The target was a lipocalin-like domain-containing protein from Cytophagales, possibly a single domain of a longer chain. The site lay on its β-strands and adjoining loops, including a long loop rich in proline and glycine. The binder was a 115-residue nanobody, numbered sequentially along the chain rather than by an antibody scheme. All structures and effects described here were computed, and none was measured.

Target sequence: MTRLLFLLFGLALSAAQCEADVDPELSKLDGKWIMYKIGVGYPPPNGPTELVPTEKETLEIDAKERTLIRKVNGVVTESTKIEIGDHPKSSPNPRLALVFLESKTYSFLRIDETKGEISLYQKCPLEAELADGGTFYYKKQ

Starting nanobody: QVQLVESGGGLVQAGGSLRLSCAASGFTGKIYATYWYRQAPGKEREWVAAIIHLGGRTEYADSVKGRFTISRDNAKNTVYLQMNSLKPEDTAVYYCYVISTNFYWGQGTQVTVSA

Co-folded model of the target and the binder:
């Protein structure tokens, strides 16, 4: 009765439509972020290991809608649904990841609430891990 | 599809010169920096030079300072490594490493410097 009636009334159980609660880790990402640093993935021991971005890149994250919009110099370059959670191929210690549903990729994520900063590891296909991947660093706007 | 193509490697006598090219195509975002690395047989990859694309700042490993010059041609979306006064210890596979919205390695080009 219940599930068939929901289908008939357009209340079919799509996981996205039935979710009421905002994920606590995702809520920490809510808002606008600007990239301020790039960590080189294969850093030279005696050369530049970090770069300052020369283009304005921003992330606009809506934790309730589970969406991310990336802009470069004000132009949308990515618009995607997102999920957050521990990546199943983490080492023995789970690592928090942000999943980008449109591209079917993930980035390992670090959150520093005290500094209002986050970092995203270079995007990786869901079933893989990248060696020599770099890190993009963002601060809260 | 992103492509990085290195070229310009080859065999050269000590004291000679070569110019390597790293031609980039298919990038959807701006390239922030291009690095050159090299790897000799049985050794770890080592950094050689870097160019930060906006502003054109360059950096070099001590072993190549004064002999190598990294440069960029915006019109061709190509980064060059001019290698002068080559020594046998410069023999290696040279790789470009490009930093954009993602990080990309080229396939490498062989440089062989004979005594």
């Amino acid at each position: 009765m219940t599930r068939l009636l929901f289908l008939l009334f357009g209340l079919a159980l799509s996981a996205a439509q039935c979710e009421a609660d905002v994920d606590p880790e995702l809520s920490k990402l809510d808002g606008k972020w600007i990239m301020y640093k790039i960590g080189v993935g294969y850093p030279p021991p005696n050369g530049p290991t970090e770069l300052v971005p020369t283009e304005k890149e921003t992330l606009e994250i809506d934790a309730k809608e589970r969406t991310l919009i990336r802009k470069v110099n004000g132009v949308v370059t990515e618009s995607t649904k997102i999920e957050i959670g521990d990546h199943p191929k983490s080492s023995p210690n789970p690592r928090l990841a942000l999943v980008f549903l449109e591209s079917k990729t993930y980035s390992f994520l670090r959150i520093d609430e005290t500094k209002g900063e986050i970092s995203l590891y270079q995007k990786c296909p869901l079933e893989a891990e990248l060696a020599d991947g770099g890190t993009f660093y963002y601060k809260k706007q | 599809q992103v492509q990085l193509v290195e070229s310009g490697g080859g065999l050269v006598q000590a004291g000679g010169s070569l110019r390597l090219s790293c031609a980039a195509s298919g990038f959807t975002g701006k390239i922030y920096a291009t690095y050159w690395y090299r790897q000799a047989p049985g050794k770890e990859r080592e950094w050689v030079a870097a160019i930060i694309h906006l502003g054109g700042r360059t950096e070099y490993a001590d072993s190549v300072k004064g002999r190598f010059t990294i440069s960029r041609d915006n019109a061709k979306n190509t980064v060059y490594l001019q290698m002068n006064s080559l020594k046998p210890e410069d023999t290696a596979v040279y790789y470009c490493y490009v930093i954009s919205t993602n990080f990309y390695w080229g396939q490498g080009t062989q440089v062989t410097v004979s005594a």

In the starting model, the nanobody's Tyr35, Tyr37, Arg45, Trp47, Tyr97 and Trp105 lay along the target loop running from Val40 to Pro48. CDR1 reached the target's Ile38, Pro53 and Glu55, while CDR3 met its Val40, Leu51, Gln122 and Phe136. This design served as the current lead until a variant outranked it.

Under the L54Y/F103V variant, interaction with the target was predicted to be strongly disfavoured. The binder's Leu54, in CDR2, had rested against target Thr54. Its Phe103, in CDR3, had contacted target Ile38, Val40, Gln122, Gly134 and Phe136, with a backbone hydrogen bond to Gln122. The variant could not be placed reliably on the target. Valine probably covered too little of that patch, although the two mutations were not separated.

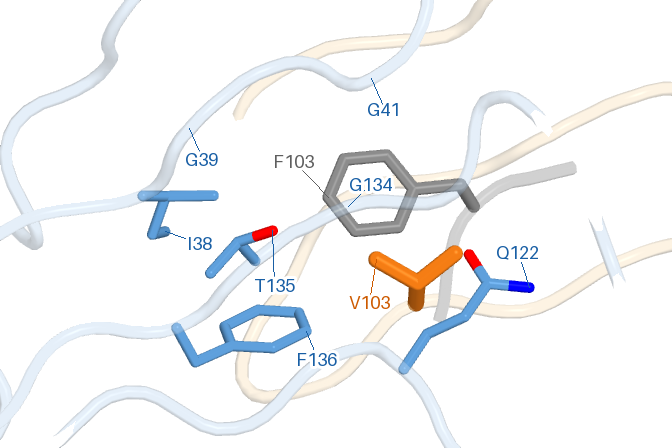
F103V near target Ile38, Gln122 and Phe136, with the old side chain in gray, the new one in orange and target residues in blue. These views use one predicted model apiece and draw its polar contacts as dashes; some don't hold up in repeat predictions, and the text doesn't count them.

The computed ranking placed G29R level with the current lead. Gly29, in CDR1, had no persistent contact, whereas arginine formed salt bridges with target Glu55 and Glu57 and lay against Val72. The binder's Tyr32 also gained contact with target Thr54. The cost of desolvating the charges and ordering a long side chain may have cancelled these gains, and the mutation was not kept.

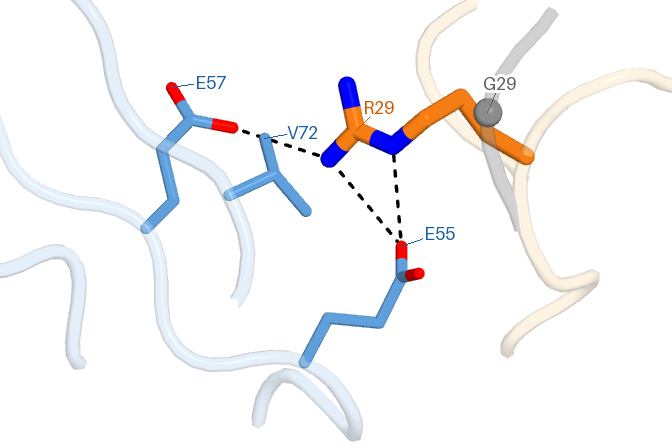
G29R with target Glu55, Glu57 and Val72.

With F103R, the predicted association deteriorated sharply, and no dependable binding geometry emerged. Arginine put a flexible, charged group where a phenyl ring had met the target's Ile38, Val40 and Phe136. Such nonpolar neighbours would offer little compensation for burying a charge.

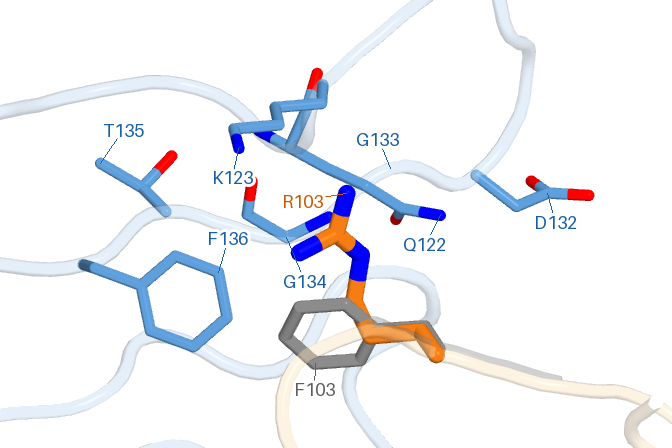
F103R laid onto the earlier design's pose, near target Gln122, Asp132 and Phe136.

Under Y35Q/F103S, the modelled interaction was heavily disfavoured. The binder's Tyr35, in CDR1, had lain against target Val40, Pro44 and Pro48 and hydrogen-bonded to the Pro48 backbone. The variant had no well-defined position on the target. Two aromatic rings had given way to smaller polar groups, so either loss of nonpolar surface could have been responsible.

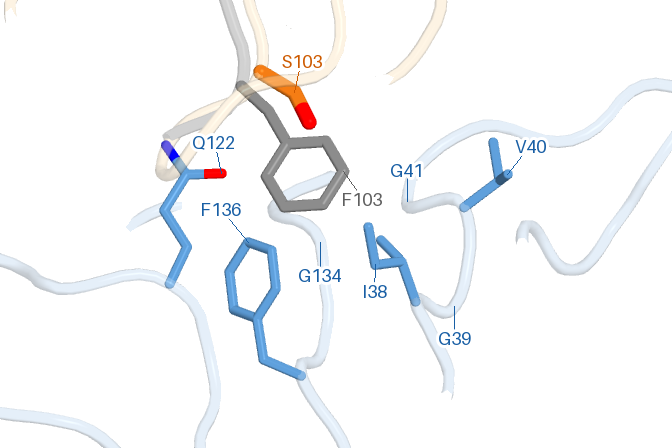
F103S near target Ile38, Val40, Gln122 and Phe136.

F103Y was predicted to rank far below the current lead, and its orientation on the target was uncertain. Tyrosine preserved the ring and added only a hydroxyl. This suggested that the space by target Gln122, Gly134 and Phe136 lacked either room or a hydrogen-bonding partner for the extra group.

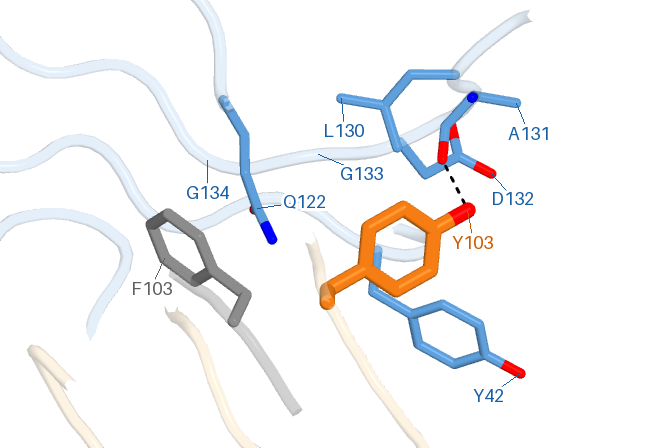
F103Y near target Tyr42, Gln122, Asp132 and Gly134.

With Y35D/I99L, association appeared much weaker in the prediction, which gave no trustworthy complex. Aspartate replaced the binder's Tyr35 ring with a short, charged group facing target prolines. In CDR3, Ile99 had contacted target Val40 and Leu51, and leucine changed the shape of that contact. The pair did not reveal the share of either mutation.

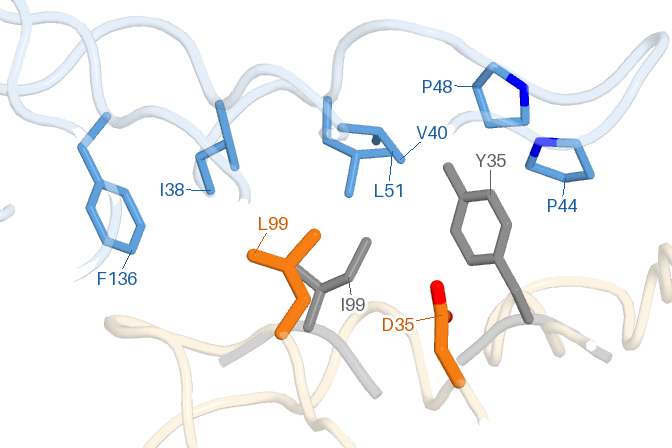
Y35D/I99L with target Val40, Pro44, Pro48 and Leu51.

Under I99L alone, interaction was also predicted to be strongly disfavoured, again without a reliable placement. Leucine matches isoleucine in size and hydrophobicity but branches one carbon further from the backbone. The β-branch may have been needed to fit against target Val40 and Leu51 or to hold CDR3 in shape. Because this mutation sufficed for the loss, the preceding pair said little about Y35D.

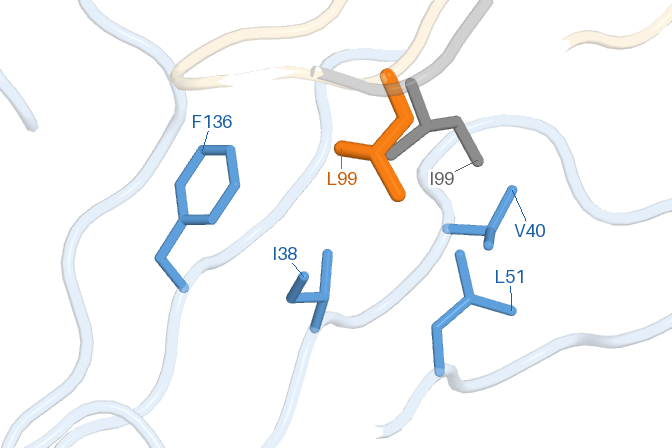
I99L with target Ile38, Val40, Leu51 and Phe136.

The calculation put G29F/T101D far beneath the current lead and did not settle on a binding mode. The binder's Gly29 had made no lasting contact, and Thr101, in CDR3, had only grazed target Phe136. The original contacts therefore did not explain the result, and neither mutation could be singled out.

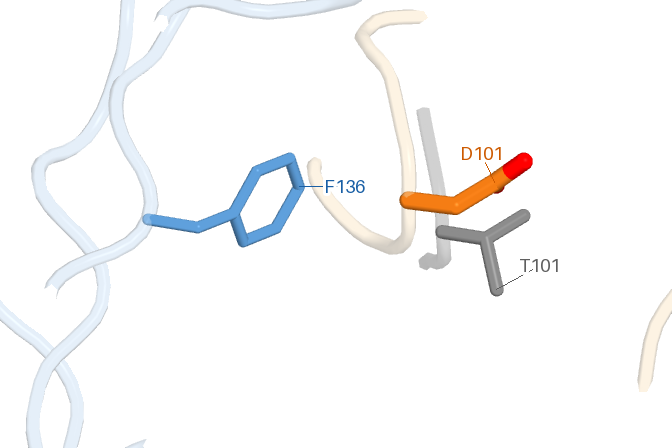
T101D laid onto the earlier design's pose, beside target Phe136.

With L54F/N102L, the modelled association deteriorated, though less severely. The binder's Phe54 met target Thr54 as leucine had, and its Leu102 met target Gln122 as asparagine had. Framework Trp105 gained a hydrogen bond to target Asp132. These contacts did not account for the decline, although both mutations placed more hydrophobic surface against polar partners.

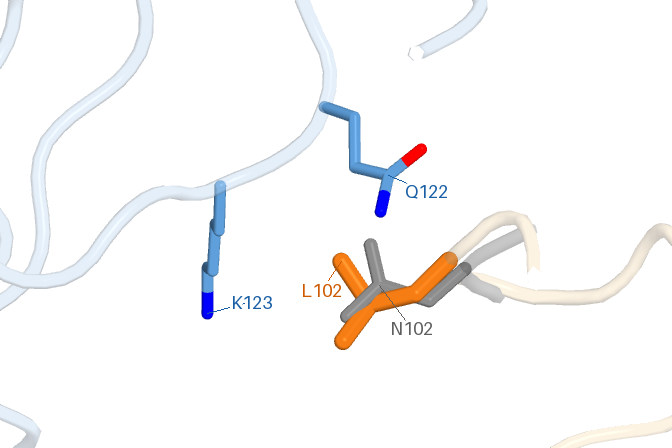
N102L with target Gln122 and Lys123.

Under A33L/F103Y, interaction was expected to be greatly disfavoured, and the bound arrangement was unresolved. The binder's Ala33, in CDR1, had touched target Leu51, where a larger side chain could either add contact or cause crowding. F103Y had already produced a large loss alone, so the result showed only that A33L did not rescue it.

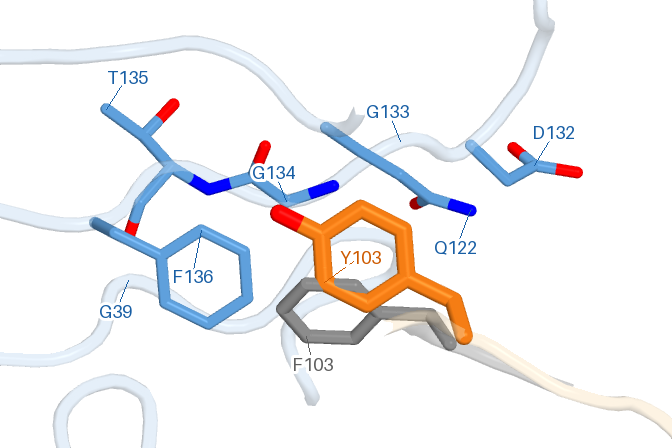
F103Y laid onto the earlier design's pose, near target Gln122, Gly134 and Phe136.

F103I fell far below the current lead in the predicted ranking, with no credible placement. Isoleucine kept the position nonpolar, so hydrophobicity alone was evidently insufficient. Its shorter, branched side chain probably could not reproduce the fit of a flat ring against target Gly134 and Phe136.

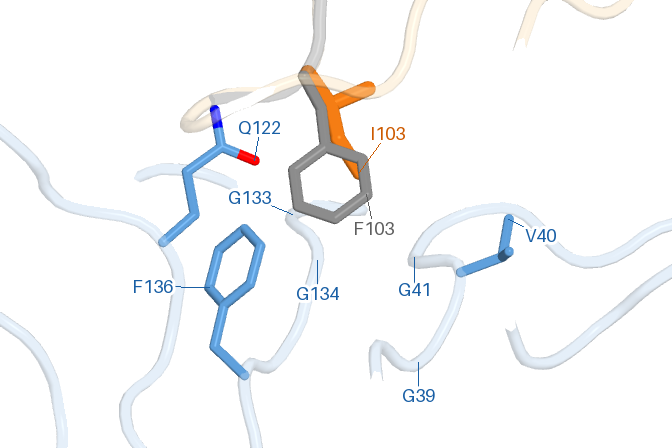
F103I near target Val40, Gln122, Gly134 and Phe136.

With F103A, the computed association worsened greatly, and the binder's position was again poorly defined. A methyl group could hardly have crowded the site or buried a polar atom. The simplest inference was that the ring's contacts with the target, from Ile38 across to Phe136, were themselves needed.

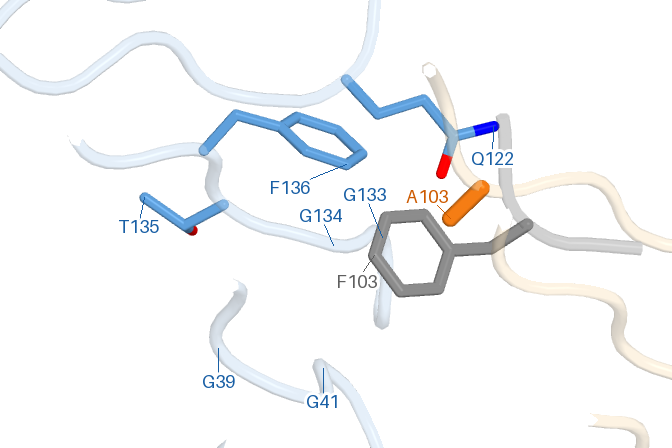
F103A near target Gly39, Gln122, Gly134 and Phe136.

Under Y35N/Y97F, the predicted interaction was strongly disfavoured, and no convincing complex was obtained. The binder's Tyr97, at the base of CDR3, had contacted target Tyr42 and hydrogen-bonded to the backbone of Gly41 and Tyr42. Phenylalanine lacked the hydroxyl for such bonds, while asparagine at position 35 removed the ring facing target Pro44 and Pro48. Either change could have loosened the hold on this loop.

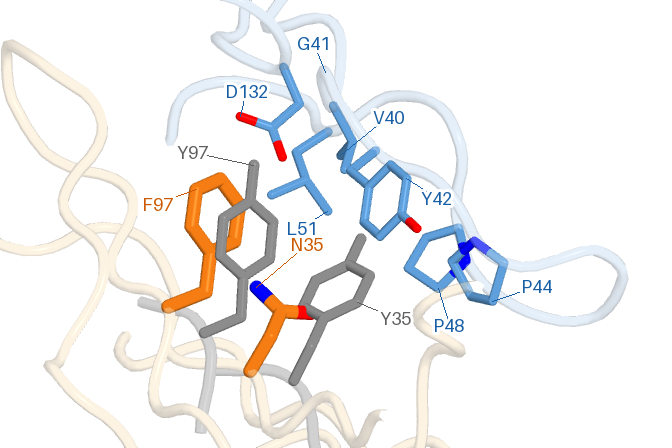
Y35N/Y97F with target Gly41, Tyr42, Pro44 and Pro48.

The modelling ranked Y35L/N102Y far below the current lead and left its placement in doubt. Leucine kept binder position 35 nonpolar, but its side chain could not hydrogen-bond to the backbone of target Pro48. Tyrosine added bulk where Asn102 had met target Gln122. The individual effects remained unknown.

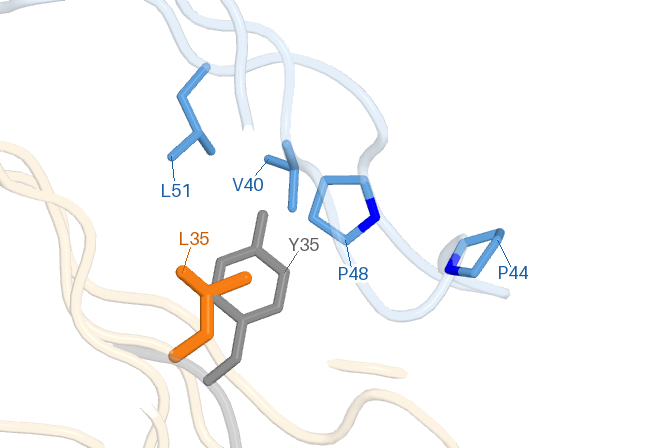
Y35L with target Val40, Pro44, Pro48 and Leu51.

With H53Y, the predicted association improved. Neither histidine nor tyrosine at this CDR2 position touched the target consistently. Elsewhere, the binder's Arg45 gained a backbone hydrogen bond to target Tyr42, while Tyr97 lost its bond and contact with that residue and Asn102 lost contact with target Gln122. These shifts did not clearly explain the gain, which may have arisen indirectly through the shape of CDR2. The variant became the current lead.

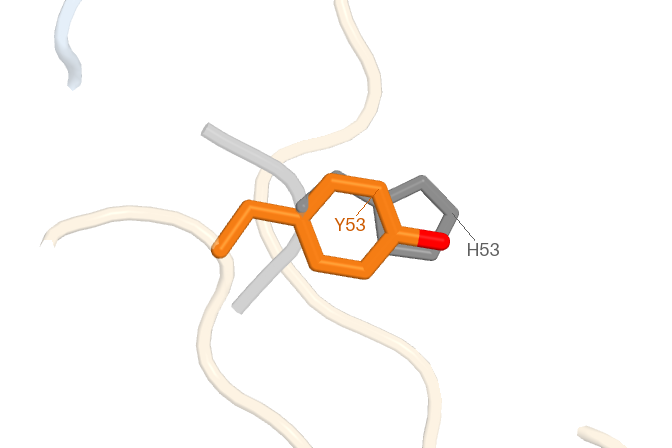
H53Y, with no target residue near enough to be drawn.

Under K30H/T101D, added to H53Y, interaction was predicted to be strongly favoured. In CDR1, Lys30 had contacted target Glu55 and formed a backbone hydrogen bond to it. Histidine kept the contact but bonded to target Thr54 instead. Asp101 only brushed target Phe136, whereas threonine had by this stage brushed both Phe136 and Glu57. The binder also gained a hydrogen bond from Tyr32 to target Glu57, another from Asn102 to the backbone of target Lys123, and contact between Ile99 and target Ile38. Both loops thus appeared better seated, though neither mutation could be credited alone. The earlier loss with T101D may have reflected G29F or the different background. This variant became the current lead.

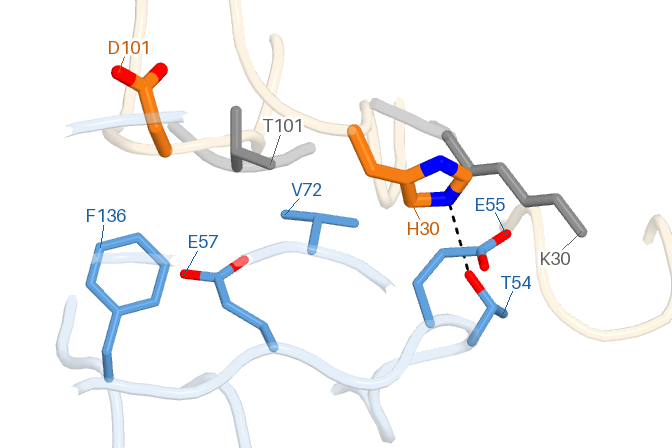
K30H/T101D with target Thr54, Glu55, Glu57 and Phe136.

The computed ranking placed H30K/Y32D above the current lead. The restored Lys30 gave up histidine's bond to target Thr54, but contacted Glu55 and Glu57 and formed a salt bridge with Glu57. The binder's Tyr32 had lain against target Met35, Ile38 and Pro53 and bonded to Glu57. Aspartate kept only the Ile38 contact and hydrogen-bonded to both the side chain and backbone of target Thr54. The binder's Ile31 added a backbone bond to the same threonine, while Leu54 lost contact with it and Ile99 lost contact with target Ile38. The shorter residue at position 32 may have let CDR1 form a closer polar network while leaving Glu57 to the lysine. Both mutations were carried forward.

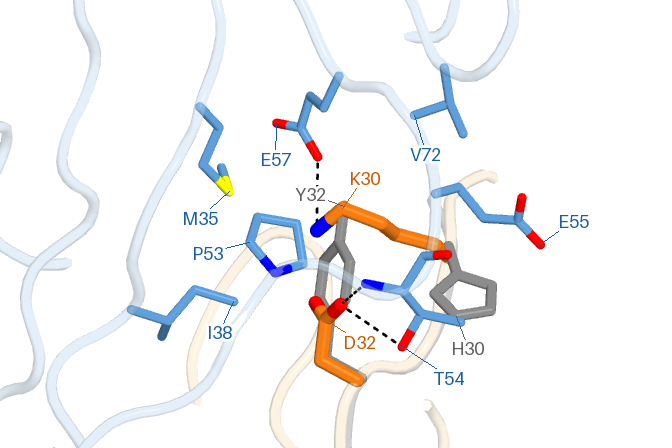
H30K/Y32D with target Ile38, Thr54, Glu55 and Glu57.

With I52L/N102G, the modelled association deteriorated sharply. In CDR2, Leu52 retained isoleucine's contacts with target Pro48 and Leu51. Gly102 lost asparagine's contact and hydrogen bond with target Lys123 and only skimmed Phe136. The binder's Lys30 gained a backbone bond to target Glu55 but packed less against Glu57, and its Asp32 and Tyr97 gained contact with target Thr54 and Tyr42, respectively. Loss of the Lys123 anchor and a more flexible CDR3 offered a plausible explanation, although an effect of I52L was not excluded. Neither mutation was kept.

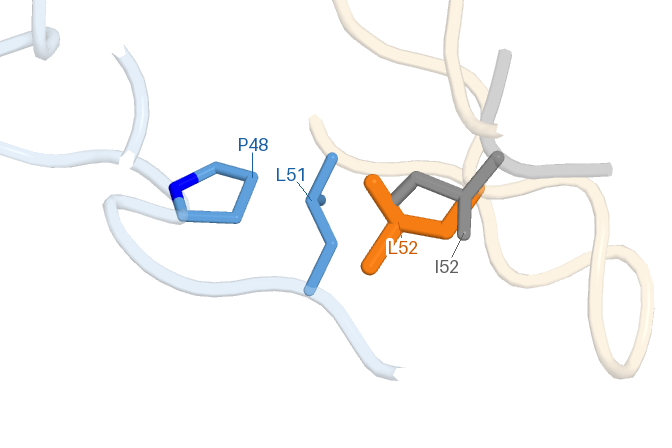
I52L with target Pro48 and Leu51.

The best design was therefore the starting nanobody with Y32D/H53Y/T101D, position 30 having returned to lysine. It was predicted to rank far above the start, and its interface was modelled with confidence.

Final nanobody: QVQLVESGGGLVQAGGSLRLSCAASGFTGKIDATYWYRQAPGKEREWVAAIIYLGGRTEYADSVKGRFTISRDNAKNTVYLQMNSLKPEDTAVYYCYVISDNFYWGQGTQVTVSA

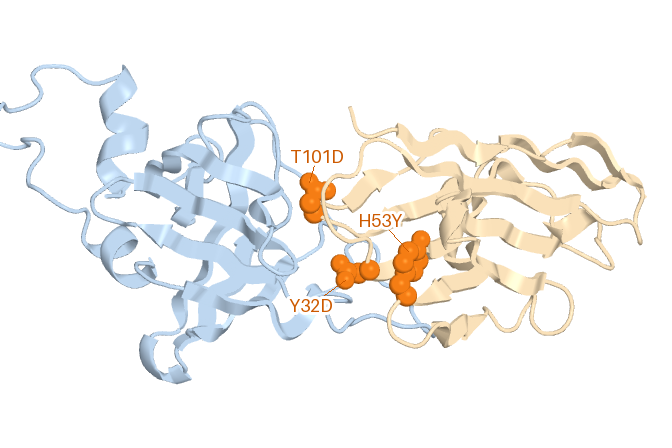
The whole final complex, with the target in pale blue, the binder in pale orange and side chains that differ from the start as orange spheres.

Overall, the predictions favoured a binder with a precisely shaped nonpolar centre. Position 103 called for phenylalanine against target Ile38, Gln122, Gly134 and Phe136, since smaller, branched, charged and hydroxylated replacements all fared far worse. Position 99 favoured isoleucine over leucine against target Val40 and Leu51. The target's proline-rich loop was held by the binder's aromatic Tyr35, Tyr37, Trp47, Tyr97 and Trp105, with the tyrosines bonding to its backbone. Of these, only Tyr35 and Tyr97 were varied, always unfavourably but never alone.

Around that centre, the predictions favoured well-placed polar groups: Lys30 against target Glu55 and Glu57, Asp32 bonded to target Thr54, and Asn102 bonded to the backbone of target Lys123. Tyr53 helped without direct contact, and Asp101 was supported only in combination. Extra salt bridges from position 29 brought no net gain. The changes to avoid were any of the tested replacements of Phe103 or Ile99 and, less certainly, removal of the Tyr35 ring, the Tyr97 hydroxyl or the Asn102 amide.